The target is a thiol-disulfide isomerase from Bacteroidota.

Target sequence: MKLLFIALFGLFATSLNWMGDFSQAQELAKANHKQILINFSGSDWCGPCIRLRKEILESENFEGYASNNLLLVRADFPRQQKNQLSKAQVKLNEALAERYNKEGKFPYTVLVDENGKVLKAWDGFPDESPEAFVAEIDRLKK

Starting minibinder sequence: DFDSPEEFLRNVPRYFLRRLRREYRRARGGDERPFRRMARRFVRHQLRQNGYDPRRPATREQERRLTRALVREVKQ

Predicted starting complex, target first:
């Protein structure tokens, strides 16, 4: 009972791996022929960013699709001192935003291929169901 | 808070403020329109994402007020 419970829990740990390092995600994407979804967020000041995370990115539909089909990168820009990221992570997030979020949009979500080419960008809360969001990403799969 | 220019400015991500400053420096002594447009688009986007209707005159006034505050912050 306990060993099966631990093994099943470990096998079905549903927390998606939101990476902080785009270069590492790109290496994995090339090795596995996956696309990369980049989410630019303000976790402690951006209400629509929080809604996007809770309603779509943490939905069963998105998590089920993403676990086998996407590499995930989050660039968070918190404002409160208690929520500040390490200097290294801040540098990675800012470099990624200089590349893919030049206009400072929040929330902003970008689907790229393994070479970093933009396939689609969502400006703000997409205002669609999790199912529709996933279907749109899947249609951009090559 | 969008009614307080000071609160709004604290929520501008540092990388974007740096981008605005670079655009302003490129424009000094010349055409400031690209810099001002970039600032206005950021403010407009933030208002829209937070439920402000861009067709309302009150929202357009708020956009102008916050854009002026952001432009002033960049020039300091």
């Amino acid at each position: 009972m306990k060993l099966l419970f631990i093994a099943l829990f470990g096998l079905f740990a549903t927390s998606l791996n939101w990476m902080g390092d785009f270069s590492q995600a790109q290496e994995l994407a090339k090795a596995n022929h996956k696309q990369i979804l980049i989410n630019f967020s303000g976790s402690d000041w951006c209400g629509p960013c929080i809604r996007l995370r809770k309603e779509i990115l943490e939905s069963e539909n998105f998590e089920g699709y993403a676990s086998n089909n996407l590499l995930l990168v989050r660039a968070d820009f918190p404002r409160q001192q208690k929520n500040q990221l390490s200097k290294a992570q801040v540098k990675l997030n800012e470099a990624l935003a200089e590349r893919y979020n030049k206009e400072g949009k929040f929330p902003y979500t970008v689907l790229v291929d393994e070479n970093g080419k933009v396939l689609k960008a969502w400006d703000g809360f997409p205002d669609e169901s999790p199912e529709a969001f996933v279907a749109e990403i899947d249609r951009l799969k090559k | 808070d969008f009614d307080s220019p000071e609160e709004f400015l604290r929520n501008v991500p540092r990388y974007f403020l740096r981008r605005l400053r670079r655009e302003y420096r490129r424009a000094r002594g010349g055409d400031e329109r690209p810099f001002r447009r970039m600032a206005r688009r950021f403010v407009r986007h933030q208002l829209r994402q937070n439920g402000y209707d861009p067709r309302r005159p009150a929202t357009r006034e708020q956009e102008r007020r916050l854009t002026r505050a952001l432009v002033r912050e960049v020039k300091q």

The structures and binding outcomes that follow are all computer predictions, not measurements.

Q: Does the mutation F16V disrupt the binder's association with the target?

A: Yes, predicted association is severely disrupted. In the binder's second helix, the ring of F16 lies against the target loop of K102, E103 and G104. Valine only grazes G104, and the binder's nearby R19 loses its packing and salt bridge with target E98. Valine is probably too short to cover this loop. The starting design remains the running best.

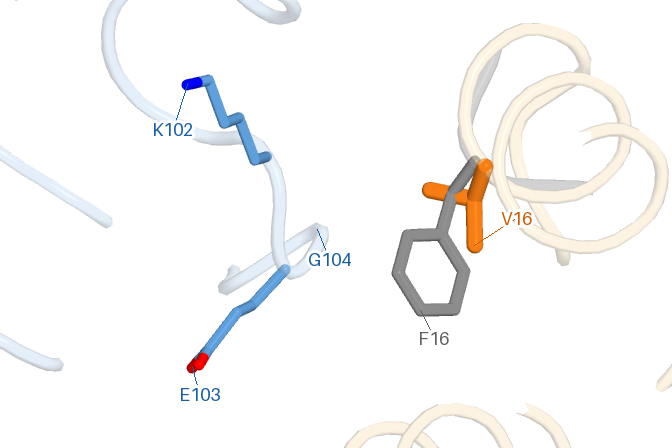
F16V beside target K102, E103 and G104, with the old side chain in gray, the new one in orange and target residues in blue. Only one of the repeated predictions is pictured each time, with dashes for its possible hydrogen bonds; the description keeps to bonds found in a majority of the models.

Q: Does the F42Y variant bind the target more tightly than the running best does?

A: Yes, it is predicted to bind more tightly. Position 42, in the binder's third helix, rests on target G104 with either ring. The added hydroxyl finds no new partner on the target, and binder H45 loses a hydrogen bond to the backbone of target F106, so the contacts do not explain the gain. F42Y is carried forward.

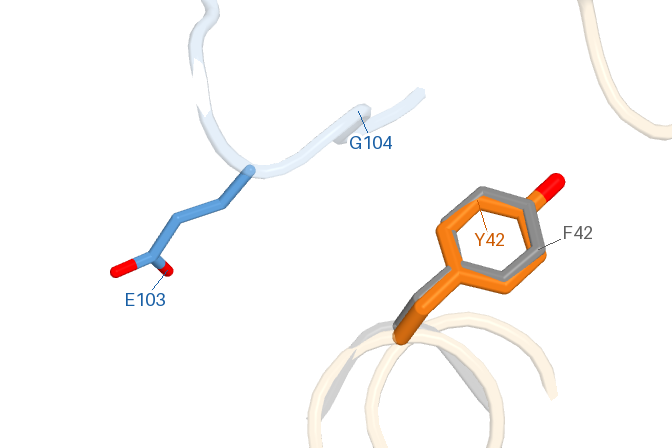
F42Y with target E103 and G104.

Q: True or false: with Q49N, the binder no longer binds the target as well as the running best.

A: False; it is predicted to bind better now. In the binder's third helix, Q49 sits against target G124 and hydrogen-bonds to the backbone of F125. Asparagine instead bonds to the target's F106 backbone and to D123, while binder R48 gains a salt bridge with D123. Shortening the side chain by one carbon seems to bring the amide to better partners. Q49N is kept.

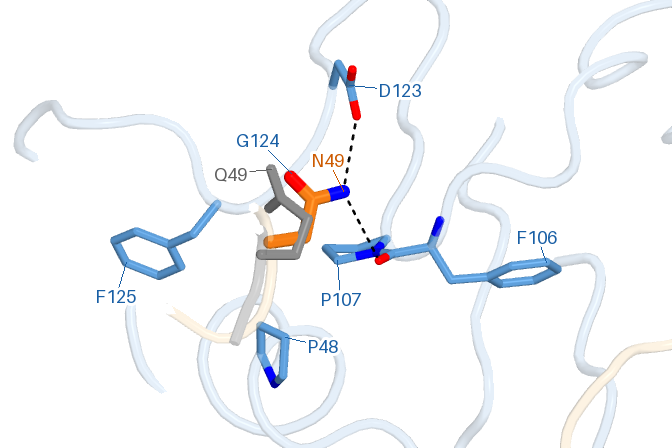
Q49N among target F106, D123, G124 and F125.

Q: Against this target, does the Y15H variant bind more tightly than the running best?

A: No; predicted binding is far weaker. Y15, in the binder's second helix, nestles among target F77, E94, A97 and F106 and hydrogen-bonds to both the backbone and side chain of N101. The histidine candidate cannot be placed reliably on the target, so its contacts are unknown. A smaller, more polar ring may fill this pocket poorly. Y15 stays.

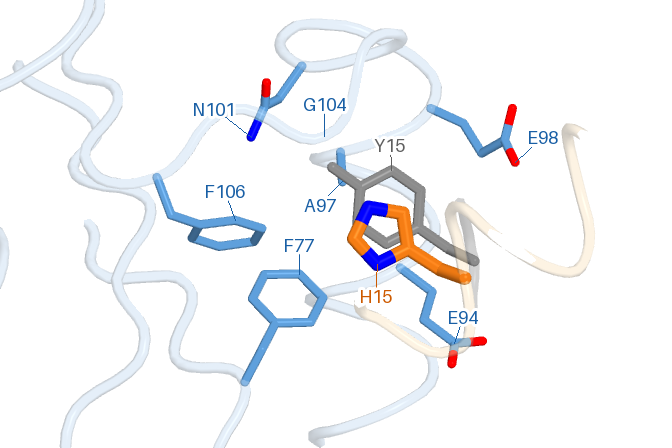
Y15H with target residues including F77, A97, N101 and F106.

Q: Does Y15W bring about stronger binding than that of the running best?

A: No, modelled binding weakens. Tryptophan still meets target F77, E94 and A97 and adds G104, but gives up F106 and the hydrogen bonds to N101. Binder F16 and R19 also lose their packing against target K102 and E98, respectively, although binder N49 gains contact with target G124. The larger ring apparently fits the pocket without reproducing tyrosine's polar links, and it is not adopted.

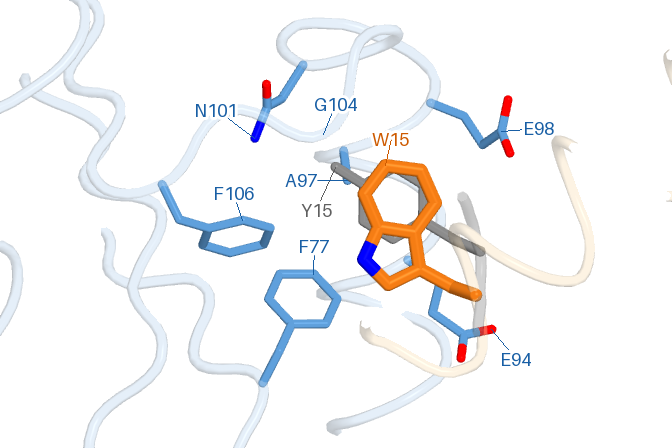
Y15W with target F77, E94, A97, N101, G104 and F106.

Q: Does N11Q/N50F disrupt the binder's association with the target?

A: Yes, association is predicted to suffer. In the binder's first helix, Q11 keeps the contact N11 has with target W45 but loses its hydrogen bond to target R79. In the third helix, F50 extends the contact of N50 with target P48 to W45 and C46, and binder Q46 gains a hydrogen bond to the target's F106 backbone. Added contact is thus no guarantee of improvement. Either mutation could be responsible, and both are dropped.

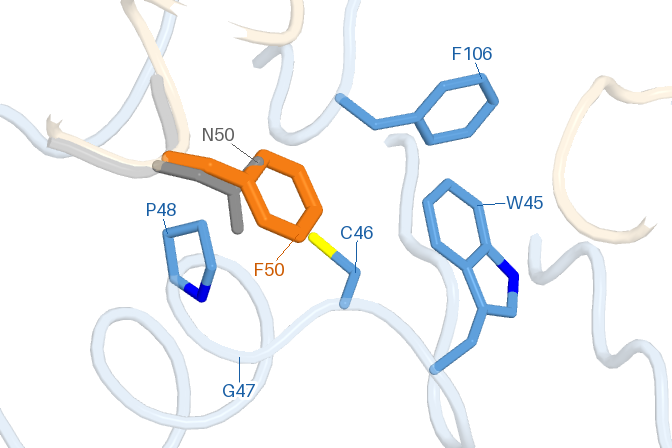
N50F beside target W45, C46, G47 and P48.

Q: Does the Y24L/H45S variant hold the target more tightly than the running best does?

A: Yes, more tightly, according to the prediction. Position 24, in the binder's second helix, makes no lasting target contact as tyrosine or leucine. In the third helix, H45 leans on target K105 and hydrogen-bonds to D123, whereas serine only brushes them. These contacts do not account for the gain. Serine might relieve crowding, or leucine might suit the binder's own fold, but neither is tested alone. Both join the running best.

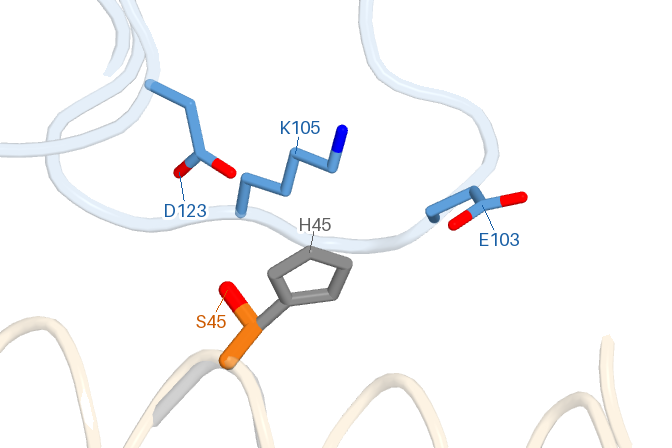
H45S with target E103, K105 and D123.

Q: True or false: with R48K/R56D, the binder no longer binds as well as the running best.

A: False; it is expected to bind about as well. R48, in the binder's third helix, forms a salt bridge with target D123 that lysine does not maintain. Position 56, in a binder loop, has no stable target contact with either charge. The bridge looks dispensable, unless the mutations offset each other. The running best is unchanged.

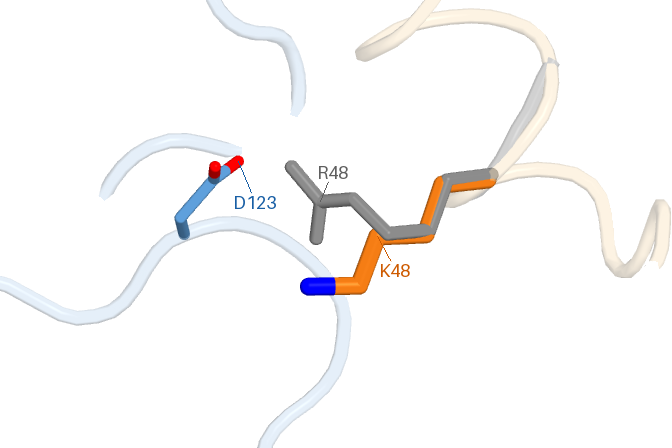
R48K with target D123.

Q: Does the N50M variant of the binder bind the target more tightly than the running best?

A: No; computed binding is much weaker. Methionine rests against target P48 just as the binder's N50 does, and binder Q46 gains a hydrogen bond to the backbone of target F106. Nothing in these contacts explains so large a loss, though the spot may prefer a short polar side chain to a long hydrophobic one. N50 is retained.

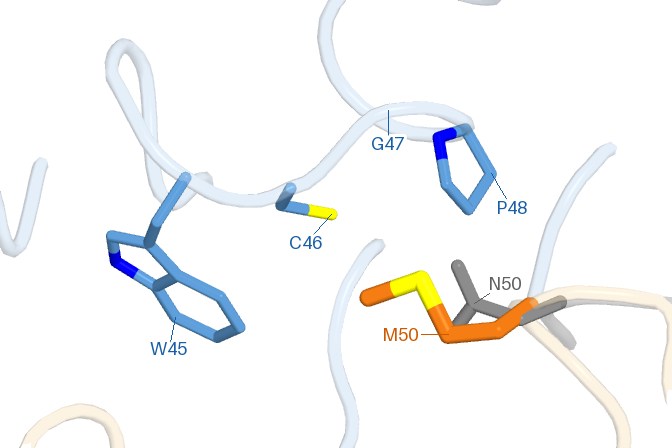
N50M beside target W45, C46, G47 and P48.

Q: Does R14S bring about stronger binding than that of the running best?

A: No; predicted binding roughly matches it. R14, at the start of the binder's second helix, only skims target Q84 and E94, and serine keeps a faint contact with E94. Losing the long, charged side chain presumably costs little because it is hardly engaged. The mutation is not carried forward.

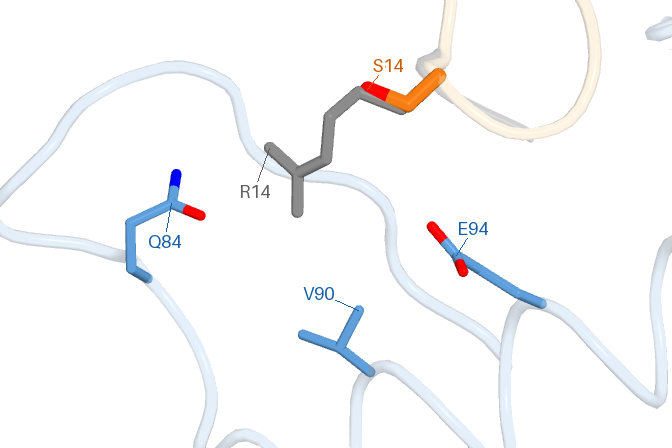
R14S with target Q84, V90 and E94.

Q: Does Y15T disrupt the binder's association with the target?

A: Yes, modelled association is badly disrupted. No dependable bound arrangement emerges for this candidate. Threonine has a hydroxyl, like the binder's Y15, but is probably too short to carry it to target N101, and it offers no ring to set against target F77 and F106. The running best keeps its tyrosine.

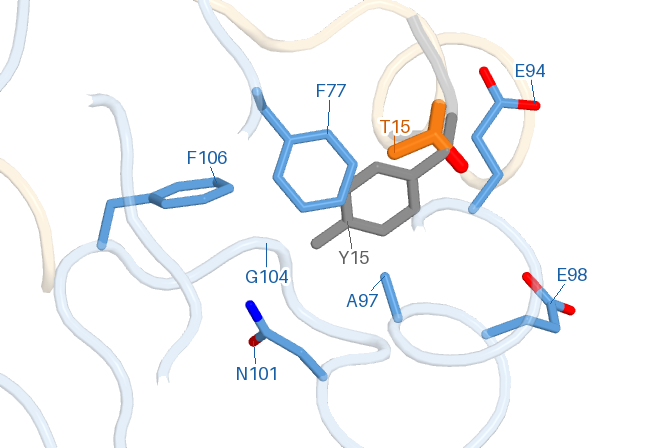
Y15T with target residues including F77, A97, N101 and F106.

Q: Does the R18H variant bind the target more tightly than the running best does?

A: No, about as tightly in the prediction. R18, in the binder's second helix, forms a salt bridge with target E94, while histidine makes only glancing contact with target E98. Binder R14, a helical turn away, takes over the bridge to E94, which may make up for the loss. R18 stays.

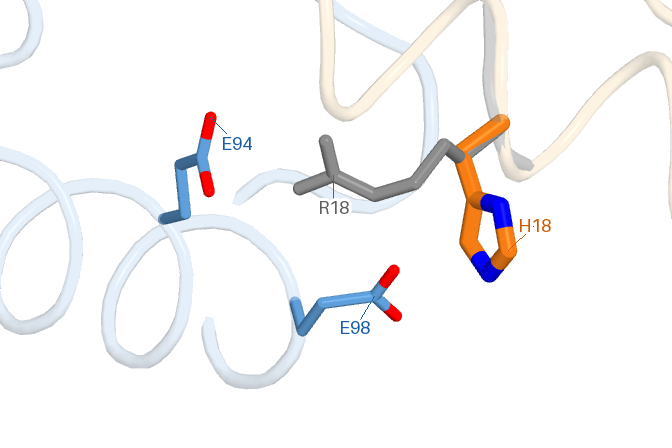
R18H with target E94 and E98.

Q: True or false: with F16Q, the binder no longer binds the target as well as the running best.

A: True, it is predicted to bind far less well. Binder F16 presses against target E103 and G104, whereas glutamine merely brushes these and K102. Binder Y15 gains contact with G104, but binder P13 loses its packing against target F77. Together with the valine result, this suggests that the target loop needs the broad face of a ring. F16 is kept.

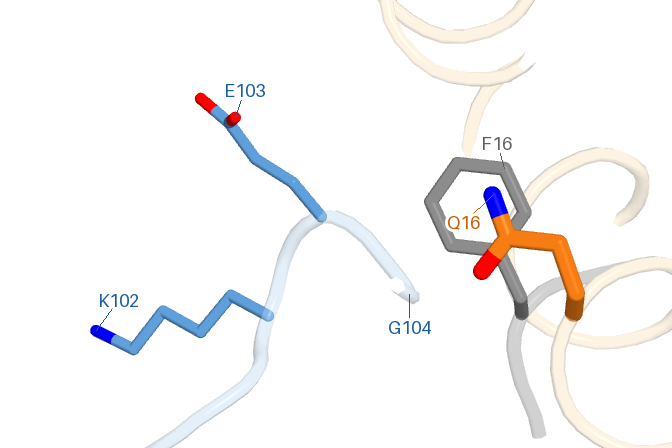
F16Q beside target K102, E103 and G104.

Q: Against this target, does the N49R variant bind more tightly than the running best?

A: No; binding is expected to be far weaker. In the running best, N49 hydrogen-bonds to the target's F106 backbone and D123 and lies against G124. Arginine could in principle pair with D123, but this candidate yields no trustworthy bound structure. As asparagine also outperforms glutamine here, the site seems to favor a short side chain. N49 remains.

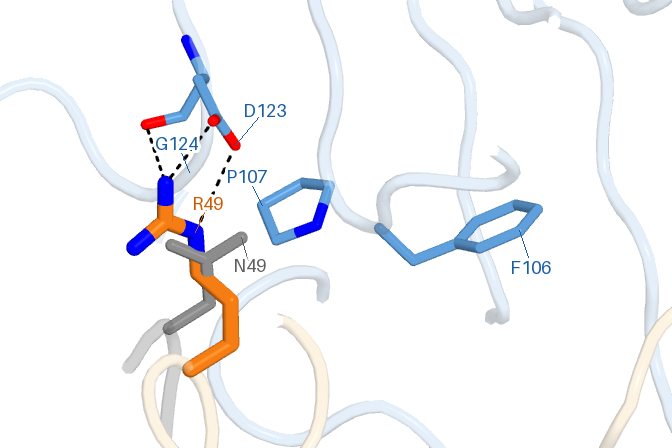
N49R among target F106, P107, D123 and G124.

Q: Does Y15F lead to stronger binding than that of the running best?

A: No, predicted binding weakens. Phenylalanine preserves the packing with target F77, E94, A97 and F106 and adds G104, but without the hydroxyl the hydrogen bonds to N101 disappear. Binder R19 also loses its packing against target E98. Phenylalanine and tryptophan cost less than histidine and threonine, suggesting that a large hydrophobic ring provides the basic fit and tyrosine's hydroxyl adds to it. Y15 is retained.

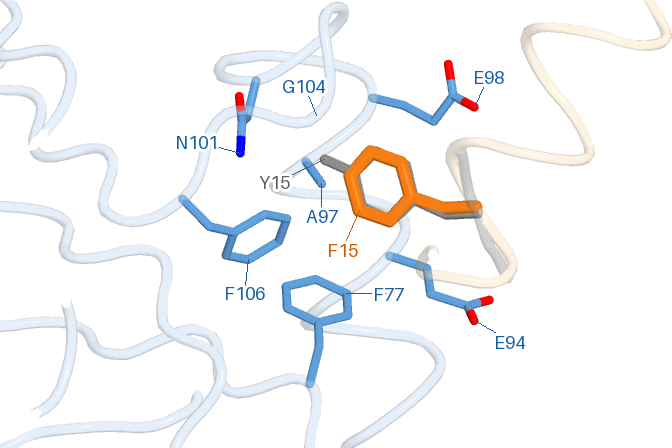
Y15F with target F77, E94, A97, N101, G104 and F106.

Q: Does R19Y disrupt the binder's association with the target?

A: Yes, computed association is impaired. R19, in the binder's second helix, lies along target E98 and K102, forming a salt bridge with the former and a hydrogen bond to the backbone of the latter. Tyrosine keeps the packing but replaces those links with hydrogen bonds to the side chain and backbone of E98. Neutral bonds appear not to make up for the charge pairing, and the candidate is set aside.

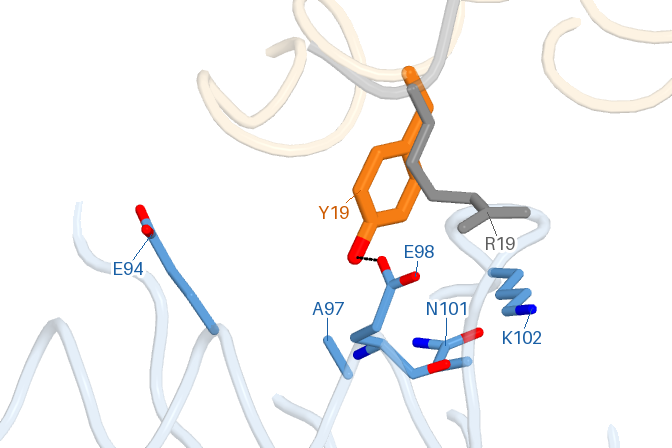
R19Y with target residues including E98 and K102.

Q: Does the N50Q variant bind the target more tightly than the running best does?

A: No, it is predicted to bind much less tightly. Binder N50 sits against target P48, while glutamine only grazes G47 and P48. Binder P13 loses its packing with target F77, and binder R10 is no longer near the like charge of target R79. Since the amide is preserved, polarity alone is apparently not enough, and the extra length may unsettle the fit. N50 stays.

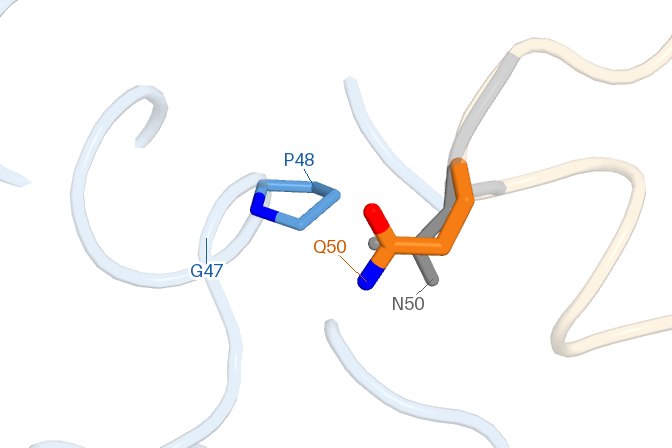
N50Q beside target G47 and P48.

Q: True or false: with R41H/Q46Y, the binder no longer binds as well as the running best.

A: True, it is modelled to bind less well. Both positions lie in the binder's third helix. Histidine loses the salt bridge that R41 makes with target E103. Q46 lightly touches target W45, G104, K105 and F106, and tyrosine retains only the light touch on W45. Binder Y15 also loses its packing against target F106. The loss cannot be assigned to either mutation alone, and neither is kept.

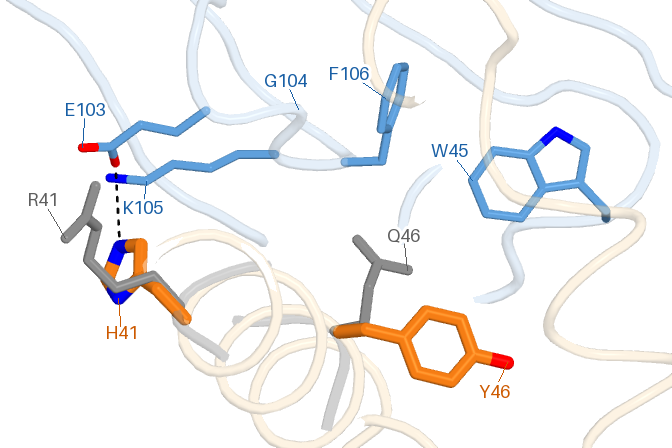
R41H/Q46Y with target W45, E103, G104, K105 and F106.

The overall best design carries Y24L/F42Y/H45S/Q49N. It is predicted to bind far better than the starting design, and its interface is modelled with confidence.

Final sequence: DFDSPEEFLRNVPRYFLRRLRRELRRARGGDERPFRRMARRYVRSQLRNNGYDPRRPATREQERRLTRALVREVKQ

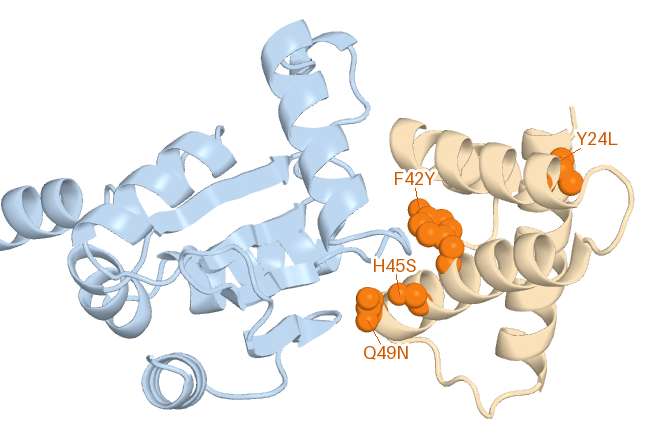
The whole final complex, with the target in pale blue, the binder in pale orange and the side chains that differ from the start as orange spheres.

On the binder's second helix, the predictions favor aromatic rings backed by positive charge. Position 15 does best with tyrosine, whose ring sits among target F77, E94, A97 and F106 while its hydroxyl reaches N101. Position 16 prefers phenylalanine against target E103 and G104, and position 19 prefers arginine, paired with target E98 and bonded to the backbone of K102.

On the binder's third helix, they favor tyrosine at 42 over target G104 and short amides at 49 and 50. Binder N49 bonds to the target's F106 backbone and D123, and binder N50 rests on target P48. Serine at binder position 45 and leucine at 24 are supported only as a pair.

The changes to avoid in the binder, by these predictions, are replacing the rings at 15 and 16, above all with smaller or more polar side chains, removing the charge at 19, and lengthening 49 or 50. Binder R14, R18 and R48 appear more tolerant, at least of the substitutions tried, so a salt bridge in the structure does not by itself mark a residue as essential.